Mutating a nanobody against a gamma-glutamylcyclotransferase family protein

The target was a gamma-glutamylcyclotransferase family protein from Cyclonatronum, possibly a single domain of it: MKHLVFVYGTLKKGYHNHHLLDGADFVGVSEVMGYELWDLGPYPGIRPAAEAGSAVQVEIYAVDVLTLSLLDGLEGFIAADNPDNYYDRVLTRDKQRRQGWIYVLRESVLHTFQLTKKARKVQDGRY

The starting nanobody, numbered sequentially along its chain, was: EVQLVESGGGLVQAGGSLRLSCVASGITLSRFAVAWYRQPPGNERDWVATIINDVTLYADSVKGRFTVSRDNAKNTLYLQMNSLEPEDTATYYCWDQRRAIWGQGTLVTVSS

Predicted complex (target, then binder):
């Protein structure tokens, strides 16, 4: 019944959306390979990286299905392959090969921030 | 221009009630996540209440006293505040997650 969720942005401890994880168990800090991190200003997003070895630092939480549904609402994930998704929720593995969910920003959304010059790549993968 | 405008703040006595409104203009409020935060004098912004896909969530300190709601036809987020206490004194802000915008705030002062 519990799901691992890898968070890299405003859901991290000390950020304003963290309260949505108040009932969740903190598992640890890790990295997820194969993504690049973008700072959009008010929140970040990740995209698949062109270069192997790119890493994003994450906090890992174990959440129940109700909490996962609330995170989906926060991130604007409606359903797999839905064109109206803001972030996609995809399954991935951390460096320790633990399987969990991560929210990947839609390419079209990143492009919108790039056109307005608000998107900045985060070199060290840490938001 | 895209704006969120809060209103309904003011001076109220402890035990009283107040209803805040947040009207969006230039955009349609996100139905996925909209929220109220408050900033007590000299402190950081604290989360108060959120509505996500019609599910409502509340900070423990306001649960049972505050009710968040949204009227999509009026493009407005509401916060009904009952049984107000002096510790509820703060500037109240609405937040739209998708657009990443804050309103300008409305001051609520609760006196004993």
């Amino acid at each position: 019944m519990k799901h691992l969720v890898f968070v890299y942005g405003t859901l991290k401890k000390g950020y304003h959306n963290h309260h949505l994880l108040d009932g969740a168990d903190f598992v640890g800090v890790s990295e997820v390979m194969g993504y690049e991190l973008w700072d959009l200003g008010p929140y970040p997003g990740i995209r698949p990286a062109a270069e192997a070895g790119s890493a994003v630092q994450v906090e890992i939480y174990a959440v129940d299905v109700l909490t996962l549904s609330l995170l989906d609402g926060l991130e604007g994930f409606i359903a797999a392959d839905n064109p109206d998704n803001y972030y996609d929720r995809v399954l991935t593995r951390d460096k320790q090969r633990r399987q969990g969910w991560i929210y990947v920003l839609r390419e079209s959304v990143l492009h919108t921030f790039q056109l307005t010059k608000k998107a900045r790549k985060v070199q060290d993968g840490r938001y | 221009e895209v704006q969120l405008v809060e209103s309904g703040g003011g001076l109220v006595q402890a035990g009283g009630s107040l209803r805040l409104s947040c009207v969006a203009s230039g955009i349609t409020l996100s139905r996925f996540a909209v929220a109220w935060y408050r900033q007590p004098p000299g402190n950081e912004r604290d989360w108060v209440a959120t509505i996500i896909n019609d599910v409502t969530l509340y900070a423990d300190s306001v649960k049972g006293r505050f009710t968040v709601s949204r009227d999509n036809a009026k493009n407005t987020l509401y916060l009904q505040m009952n049984s107000l206490e002096p510790e509820d004194t703060a500037t109240y802000y609405c937040w739209d997650q998708r657009r990443a915008i804050w309103g300008q705030g409305t001051l609520v002062t609760v006196s004993s």

All structures and binding changes below were predicted by computer, not measured in the lab.

In step 1, Ala100Val in CDR3 likely made the nanobody a looser binder than the starting design, which served as the reference. The alanine had rested against the target's Pro42 and Tyr43. With valine, the complex could not be modelled reliably, suggesting little room there for a branched side chain.

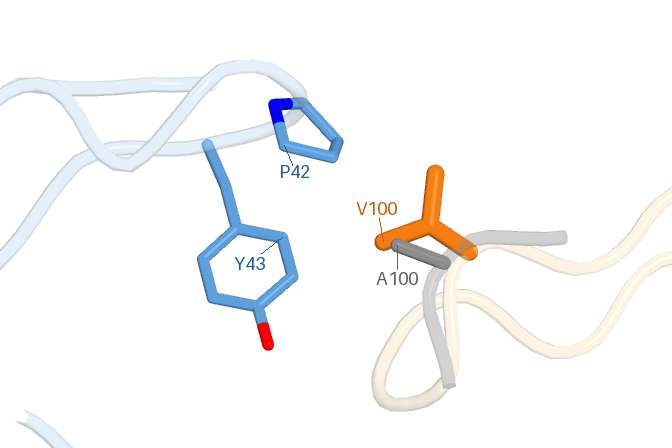
Ala100Val near the target's Pro42 and Tyr43, with the old side chain gray, the new one orange and target residues blue. Only one of the repeated predictions is pictured each time, with dashes for its possible hydrogen bonds; the discussion ignores those that don't recur across predictions.

Step 2 made Phe32Trp in CDR1, which was predicted to bind about as well as the reference. The phenylalanine had lain against the target's Gly76 and Ile78, and tryptophan kept both while also reaching Gly73. The larger ring appeared to fit without adding any benefit, so Phe32 stayed.

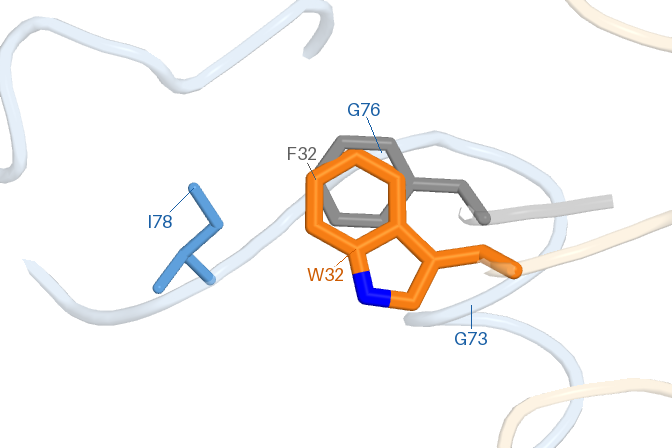
Phe32Trp beside the target's Gly73, Gly76 and Ile78.

The mutation in step 3 was Ile52Val in CDR2, and its predicted class was affinity-reducing. Isoleucine had touched the target's helical residues Leu20 and Gly73. Valine is also beta-branched and only one carbon smaller, yet it gave no dependable binding pose, leaving the cause unclear.

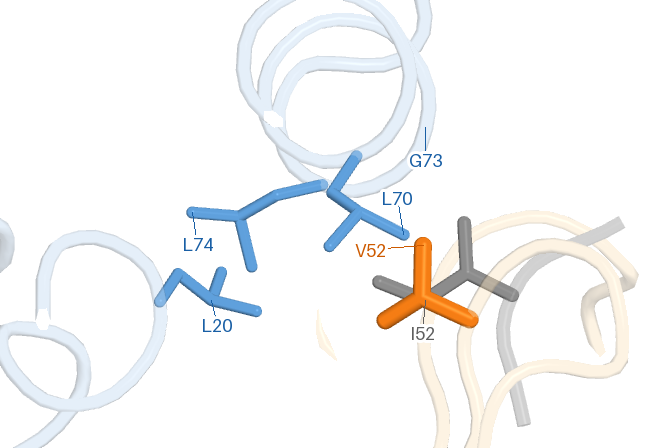
Ile52Val with the target's Leu20, Leu70, Gly73 and Leu74.

For the binder in complex with the target, the Ala100Phe variant of step 4 was an affinity-reducing change in the model. The alanine's contacts with the target's Pro42 and Tyr43 gave way to an uncertain pose. An aromatic ring can pair well with proline or tyrosine, but both larger residues had now fared worse here, consistent with limited space.

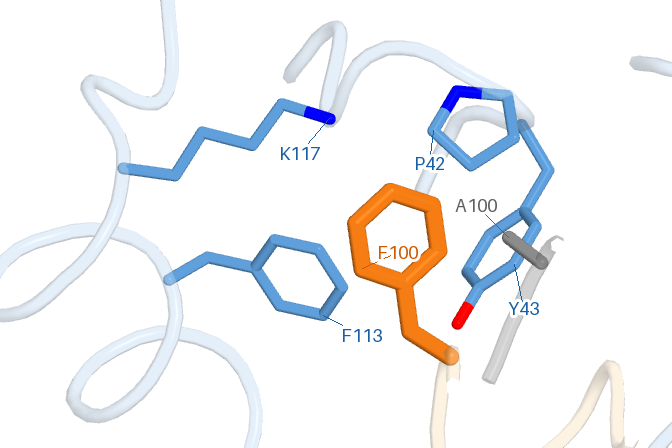
Ala100Phe near the target's Pro42, Tyr43, Phe113 and Lys117.

In step 5, Ile52Ala likely made the nanobody a far tighter binder than the reference. Position 52 kept its contact with the target's Gly73 and exchanged Leu20 for Leu70. The binder's Ala33 gained a backbone-to-backbone hydrogen bond with Gly73, its Asn53 bonded to the backbone of the target's Ser69, and its Thr50 took over the contact with Leu20. The binder's Ala100, meanwhile, lost touch with the target's Tyr43.

Glycine has no side chain, so a helix bearing it can be approached closely. A plausible reading is that alanine let CDR1 and CDR2 settle against this surface, whereas the branched isoleucine and valine did not. This variant became the reference.

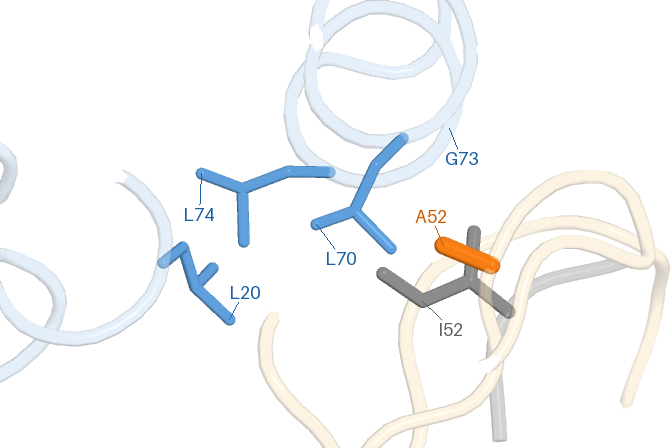
Ile52Ala among the target's Leu20, Leu70, Gly73 and Leu74.

Step 6 made Arg98Phe in CDR3, which was predicted to bind worse than the reference. Arginine had touched the target's Tyr86 and formed a backbone hydrogen bond with Tyr43. Phenylalanine kept both and added contacts with the target's Tyr43, Leu74, Glu75, Gly76 and Tyr87, while the binder's Phe32 lost the target's Ile78. Wider contact did not help, perhaps because an uncharged ring is a poor neighbor for the acidic Glu75. Arginine was retained.

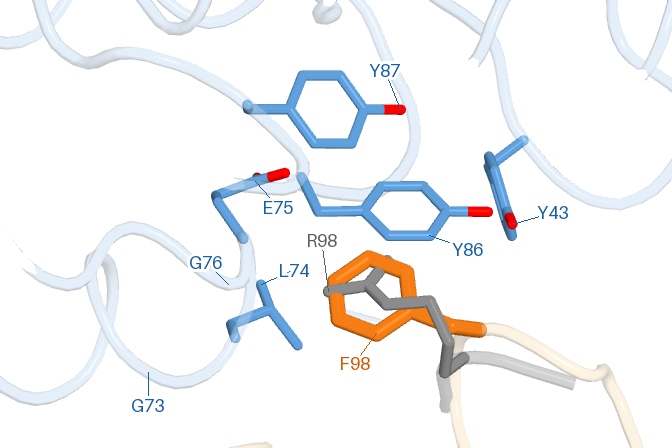
Arg98Phe with the target's Tyr43, Leu74, Glu75, Tyr86 and Tyr87.

The mutant in step 7 was Thr50Met/Gln97Ser, classed by prediction as strongly affinity-reducing. In the reference, Thr50 of CDR2 met the target's Leu20, while Gln97 of CDR3 hydrogen-bonded to the target's Asn17 and leaned on Leu74. The double mutant could not be placed with confidence. Methionine may have been too long or serine too short, but their effects could not be separated.

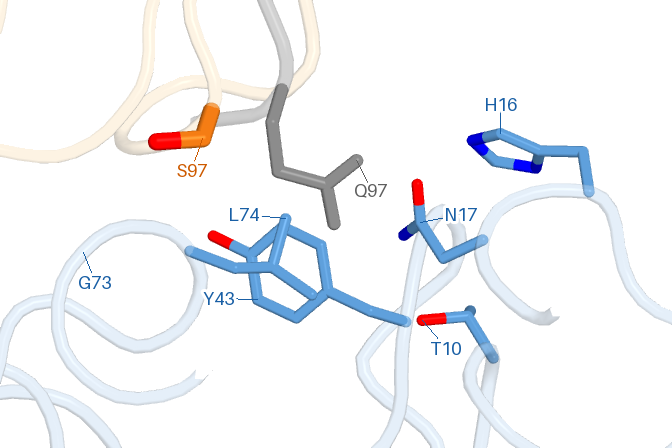
Gln97Ser near the target's His16, Asn17 and Leu74.

In the modelled complex, the Val55Thr variant of step 8 was a strongly affinity-reducing change. This CDR2 position touched the target's Leu70 both before and after. Threonine has nearly the shape of valine, with a hydroxyl replacing a methyl, so the likely cost was placing a polar group against a hydrophobic side chain.

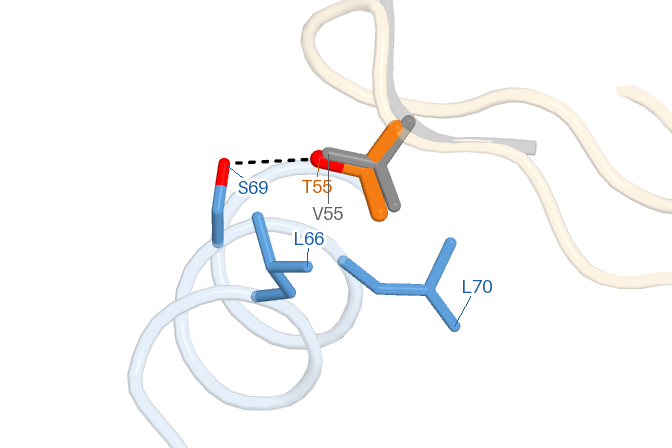
Val55Thr beside the target's Leu66, Ser69 and Leu70.

In step 9, Ala33Leu in CDR1 likely made the binder far looser than the reference. Leucine preserved the alanine's contact with the target's Leu74 and its backbone bond with Gly73, and also reached Leu20. These apparently suitable contacts did not explain the loss, although extra bulk may have strained a close fit.

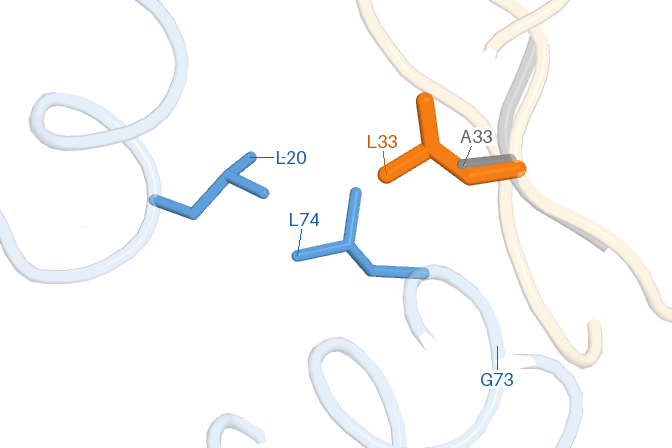
Ala33Leu with the target's Leu20, Gly73 and Leu74.

Step 10 made Leu57Phe in CDR2, which was expected to bind far worse than the reference. Leucine had lain against the target's Leu20, and phenylalanine yielded no trustworthy pose. Both are hydrophobic, so the difficulty may have been the broad, rigid shape of the ring.

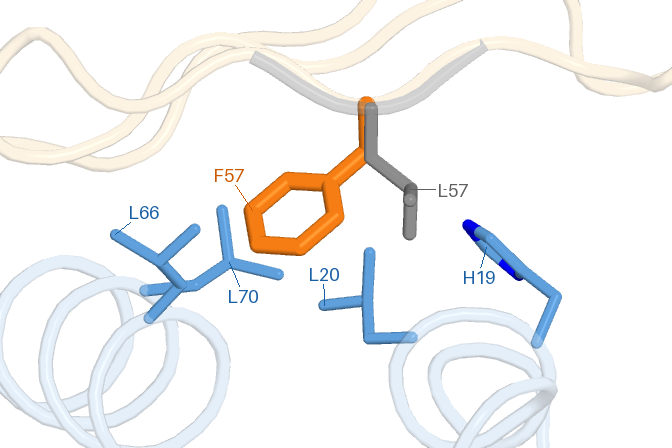
Leu57Phe, laid onto the earlier design's pose, near the target's His19, Leu20, Leu66 and Leu70.

The mutation in step 11 was Ala52Glu, and its predicted class was strongly affinity-reducing. Alanine had fitted against the target's Leu70 and Gly73, but with glutamate the binding pose became uncertain. A longer, charged side chain would be hard to bury on that nonpolar surface, in keeping with a preference for something small at position 52.

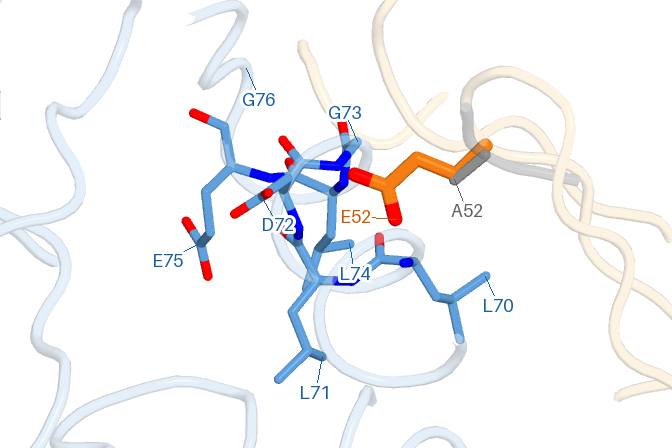
Ala52Glu, laid onto the earlier design's pose, along the target's Leu70, Gly73 and Leu74.

For the modelled complex, the Gln97Val variant of step 12 was an affinity-reducing change. Valine still touched the target's Leu74 but could not make the glutamine's hydrogen bond to Asn17. The binder's Arg98 gained a contact with the target's Tyr43 and a salt bridge with Glu75, while the binder's Phe32 lost the target's Ile78. The gains did not compensate, suggesting that the glutamine's amide mattered.

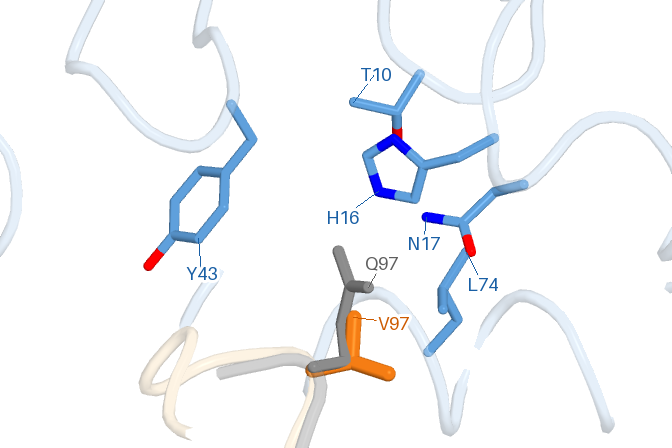
Gln97Val near the target's His16, Asn17 and Leu74.

In step 13, Ala52Val/Val55Tyr likely made the binder far looser than the reference. Position 52 still touched the target's Leu70 and Gly73, and Tyr55 added the target's Leu66 to its contact with Leu70. However, the binder's Ala33 lost its backbone bond to Gly73, and its Thr50 and Phe32 parted from the target's Leu20 and Ile78, respectively. Added bulk may have displaced the loops, though neither mutation could be singled out.

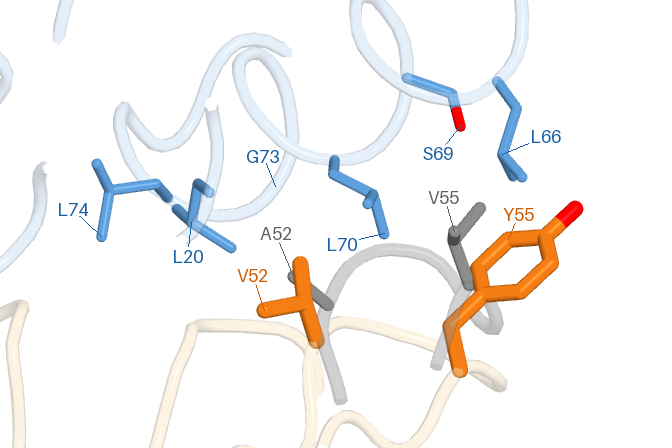
Ala52Val/Val55Tyr with the target's Leu20, Leu66, Leu70 and Gly73.

Step 14 made Trp95Phe/Arg98Lys in CDR3, which was predicted to bind better than the reference. Position 95 only grazed the target's His16 with either ring. At position 98, the arginine's backbone bond to the target's Tyr43 and contact with Tyr86 gave way to a lysine that lay against Tyr43 and Tyr87, hydrogen-bonded to Tyr87 and formed a salt bridge with Glu75. The binder's Arg31 gained hydrogen bonds to the target backbone at Gly76 and Asp84, its Phe32 traded the target's Ile78 for Tyr86, and its Ala100 left the target's Pro42.

Lysine seems suited to such a site, with a carbon chain to lie along aromatic rings and a charged tip to meet an acid. Still, the gain could be assigned only to the pair of mutations, and both were carried into the new reference.

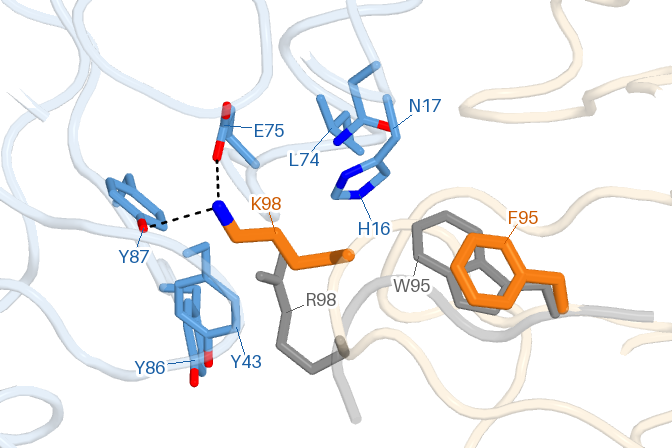
Trp95Phe/Arg98Lys with the target's His16, Tyr43, Glu75, Tyr86 and Tyr87.

The mutant in step 15 was Arg31Tyr/Ala33Leu, both in CDR1, classed by prediction as strongly affinity-reducing. Tyrosine replaced the arginine's bonds to the target backbone at Gly76 and Asp84 with a contact to Ile78. Leucine spread from the target's Leu74 to Leu20, Leu70 and Gly73, bonding to the last through its backbone. The binder's Val55 and Leu57 gained the target's Leu66 and Leu70, but the binder's Trp47, Thr50 and Ala52 lost the target's His19, Leu20 and Gly73, respectively. This rearrangement fitted the idea of crowding at position 33, although the tyrosine may also have contributed.

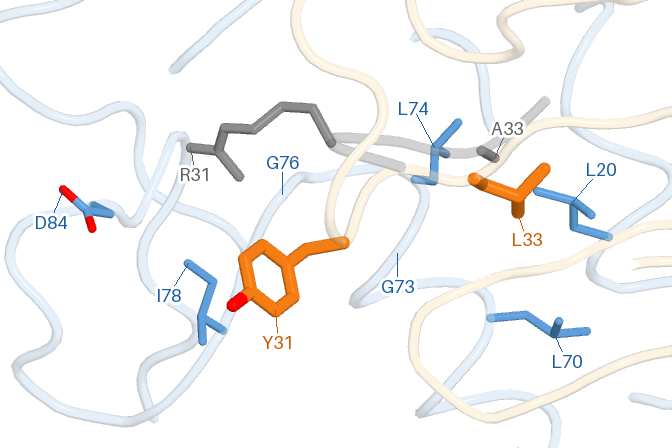
Arg31Tyr/Ala33Leu near the target's Leu20, Gly73, Leu74, Gly76, Ile78 and Asp84.

In the predicted complex, the Arg31Tyr/Lys98Arg variant of step 16 was a strongly affinity-reducing change. Tyr31 again touched the target's Ile78 in place of the bonds to Gly76 and Asp84. Arg98 kept the salt bridge with the target's Glu75 and the contacts with Tyr43 and Tyr87. It also reached Tyr86, and exchanged the hydrogen bond to Tyr87 for one to the backbone of Leu74. The salt bridge alone was evidently not enough. Losing Arg31 was common to this step and the previous one, but was never tested by itself.

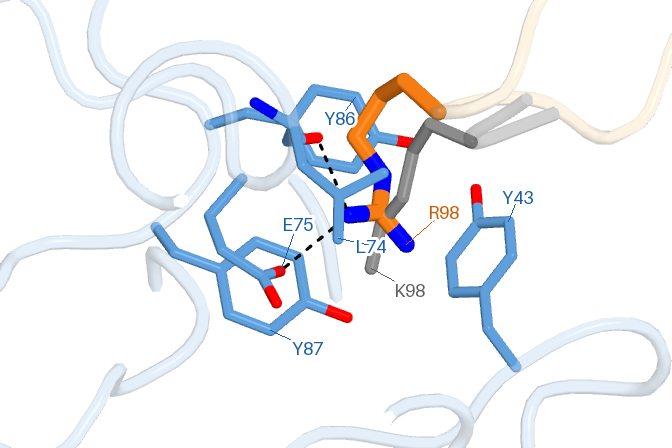
Lys98Arg among the target's Tyr43, Leu74, Glu75, Tyr86 and Tyr87.

In step 17, Asn53Asp in CDR2 likely made the binder far looser than the reference. Asparagine had hydrogen-bonded to the backbone of the target's Ser69, and aspartate left no reliable pose. The two are similar in shape, but aspartate cannot donate a hydrogen bond to a backbone carbonyl, and its charge may have been repelled by the target's nearby Asp72.

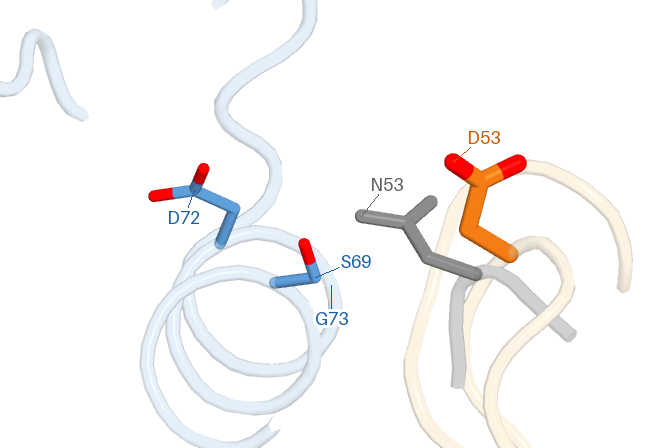
Asn53Asp beside the target's Ser69, Asp72 and Gly73.

Step 18 made Val55Pro/Arg99Thr, which was predicted to bind far worse than the reference. Val55 had rested on the target's Leu70, whereas Arg99 in CDR3 only brushed the target's Pro42 and Tyr43. The variant's placement was uncertain. Proline restricts the backbone and may have distorted CDR2, but an effect of the threonine could not be excluded.

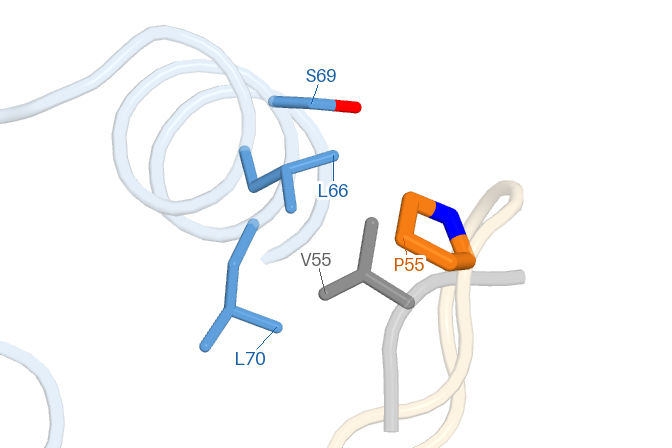
Val55Pro near the target's Leu66, Ser69 and Leu70.

The mutation in step 19 was Leu57Lys, and its predicted class was affinity-enhancing. Lysine kept the leucine's contact with the target's Leu20, added Leu70 and Asp22, and hydrogen-bonded to the backbone of Asp22. The binder's Val55 also reached the target's Leu66. Unlike the rigid phenylalanine, a flexible lysine could presumably run along the leucines and bring its amine to a polar partner beyond them. This variant became the reference.

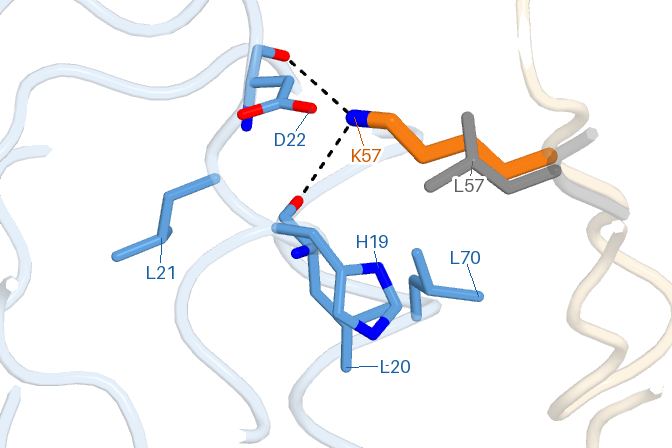
Leu57Lys with the target's Leu20, Asp22 and Leu70.

The best design overall carried Ile52Ala/Leu57Lys/Trp95Phe/Arg98Lys. It was predicted to bind far better than the starting nanobody, with a confidently modelled interface, and its sequence was: EVQLVESGGGLVQAGGSLRLSCVASGITLSRFAVAWYRQPPGNERDWVATIANDVTKYADSVKGRFTVSRDNAKNTLYLQMNSLEPEDTATYYCFDQKRAIWGQGTLVTVSS

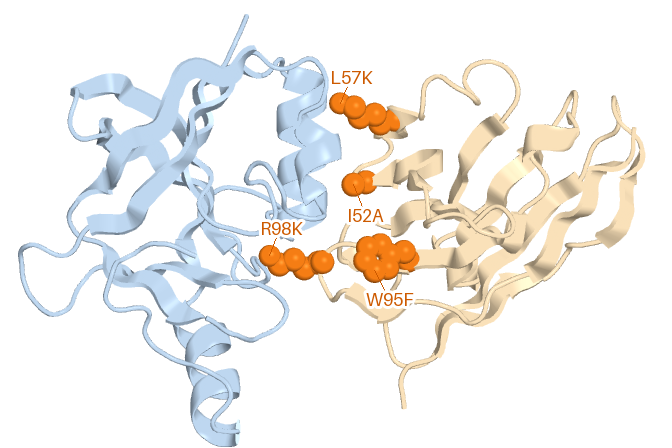
The final complex, with the target pale blue, the binder pale orange and the side chains that differ from the start as orange spheres.

Against the target's helical surface of Leu20, Leu66, Leu70, Gly73 and Leu74, the predictions favored a close fit of modest side chains. On the binder, that meant alanine at 33 and 52 and nonpolar valine at 55, alongside Thr50. They also favored hydrogen-bonding side chains around this patch: Asn53 for the backbone of the target's Ser69, Lys57 for that of Asp22, and Gln97 for Asn17 and His19. In the final model, the binder's framework residues Tyr37 and Trp47 also met His19, and its Phe95 touched the target's His16.

Toward the target's Tyr43, Glu75 and Tyr87, the favored design placed Lys98, introduced together with Phe95. Nearby, the binder's aromatic Phe32 lay against the target's Glu75, Gly76 and Tyr86, and its Arg31 bonded to the backbone of the target's Asp84, though the value of that arginine was not isolated. The predictions argued against enlarging binder positions 33, 52 or 100, against an acid at 52 or 53, threonine at 55, valine at 97 and phenylalanine at 57 or 98. What they favored was suitable size and polarity at each position, since extra contacts alone often accompanied weaker predicted binding.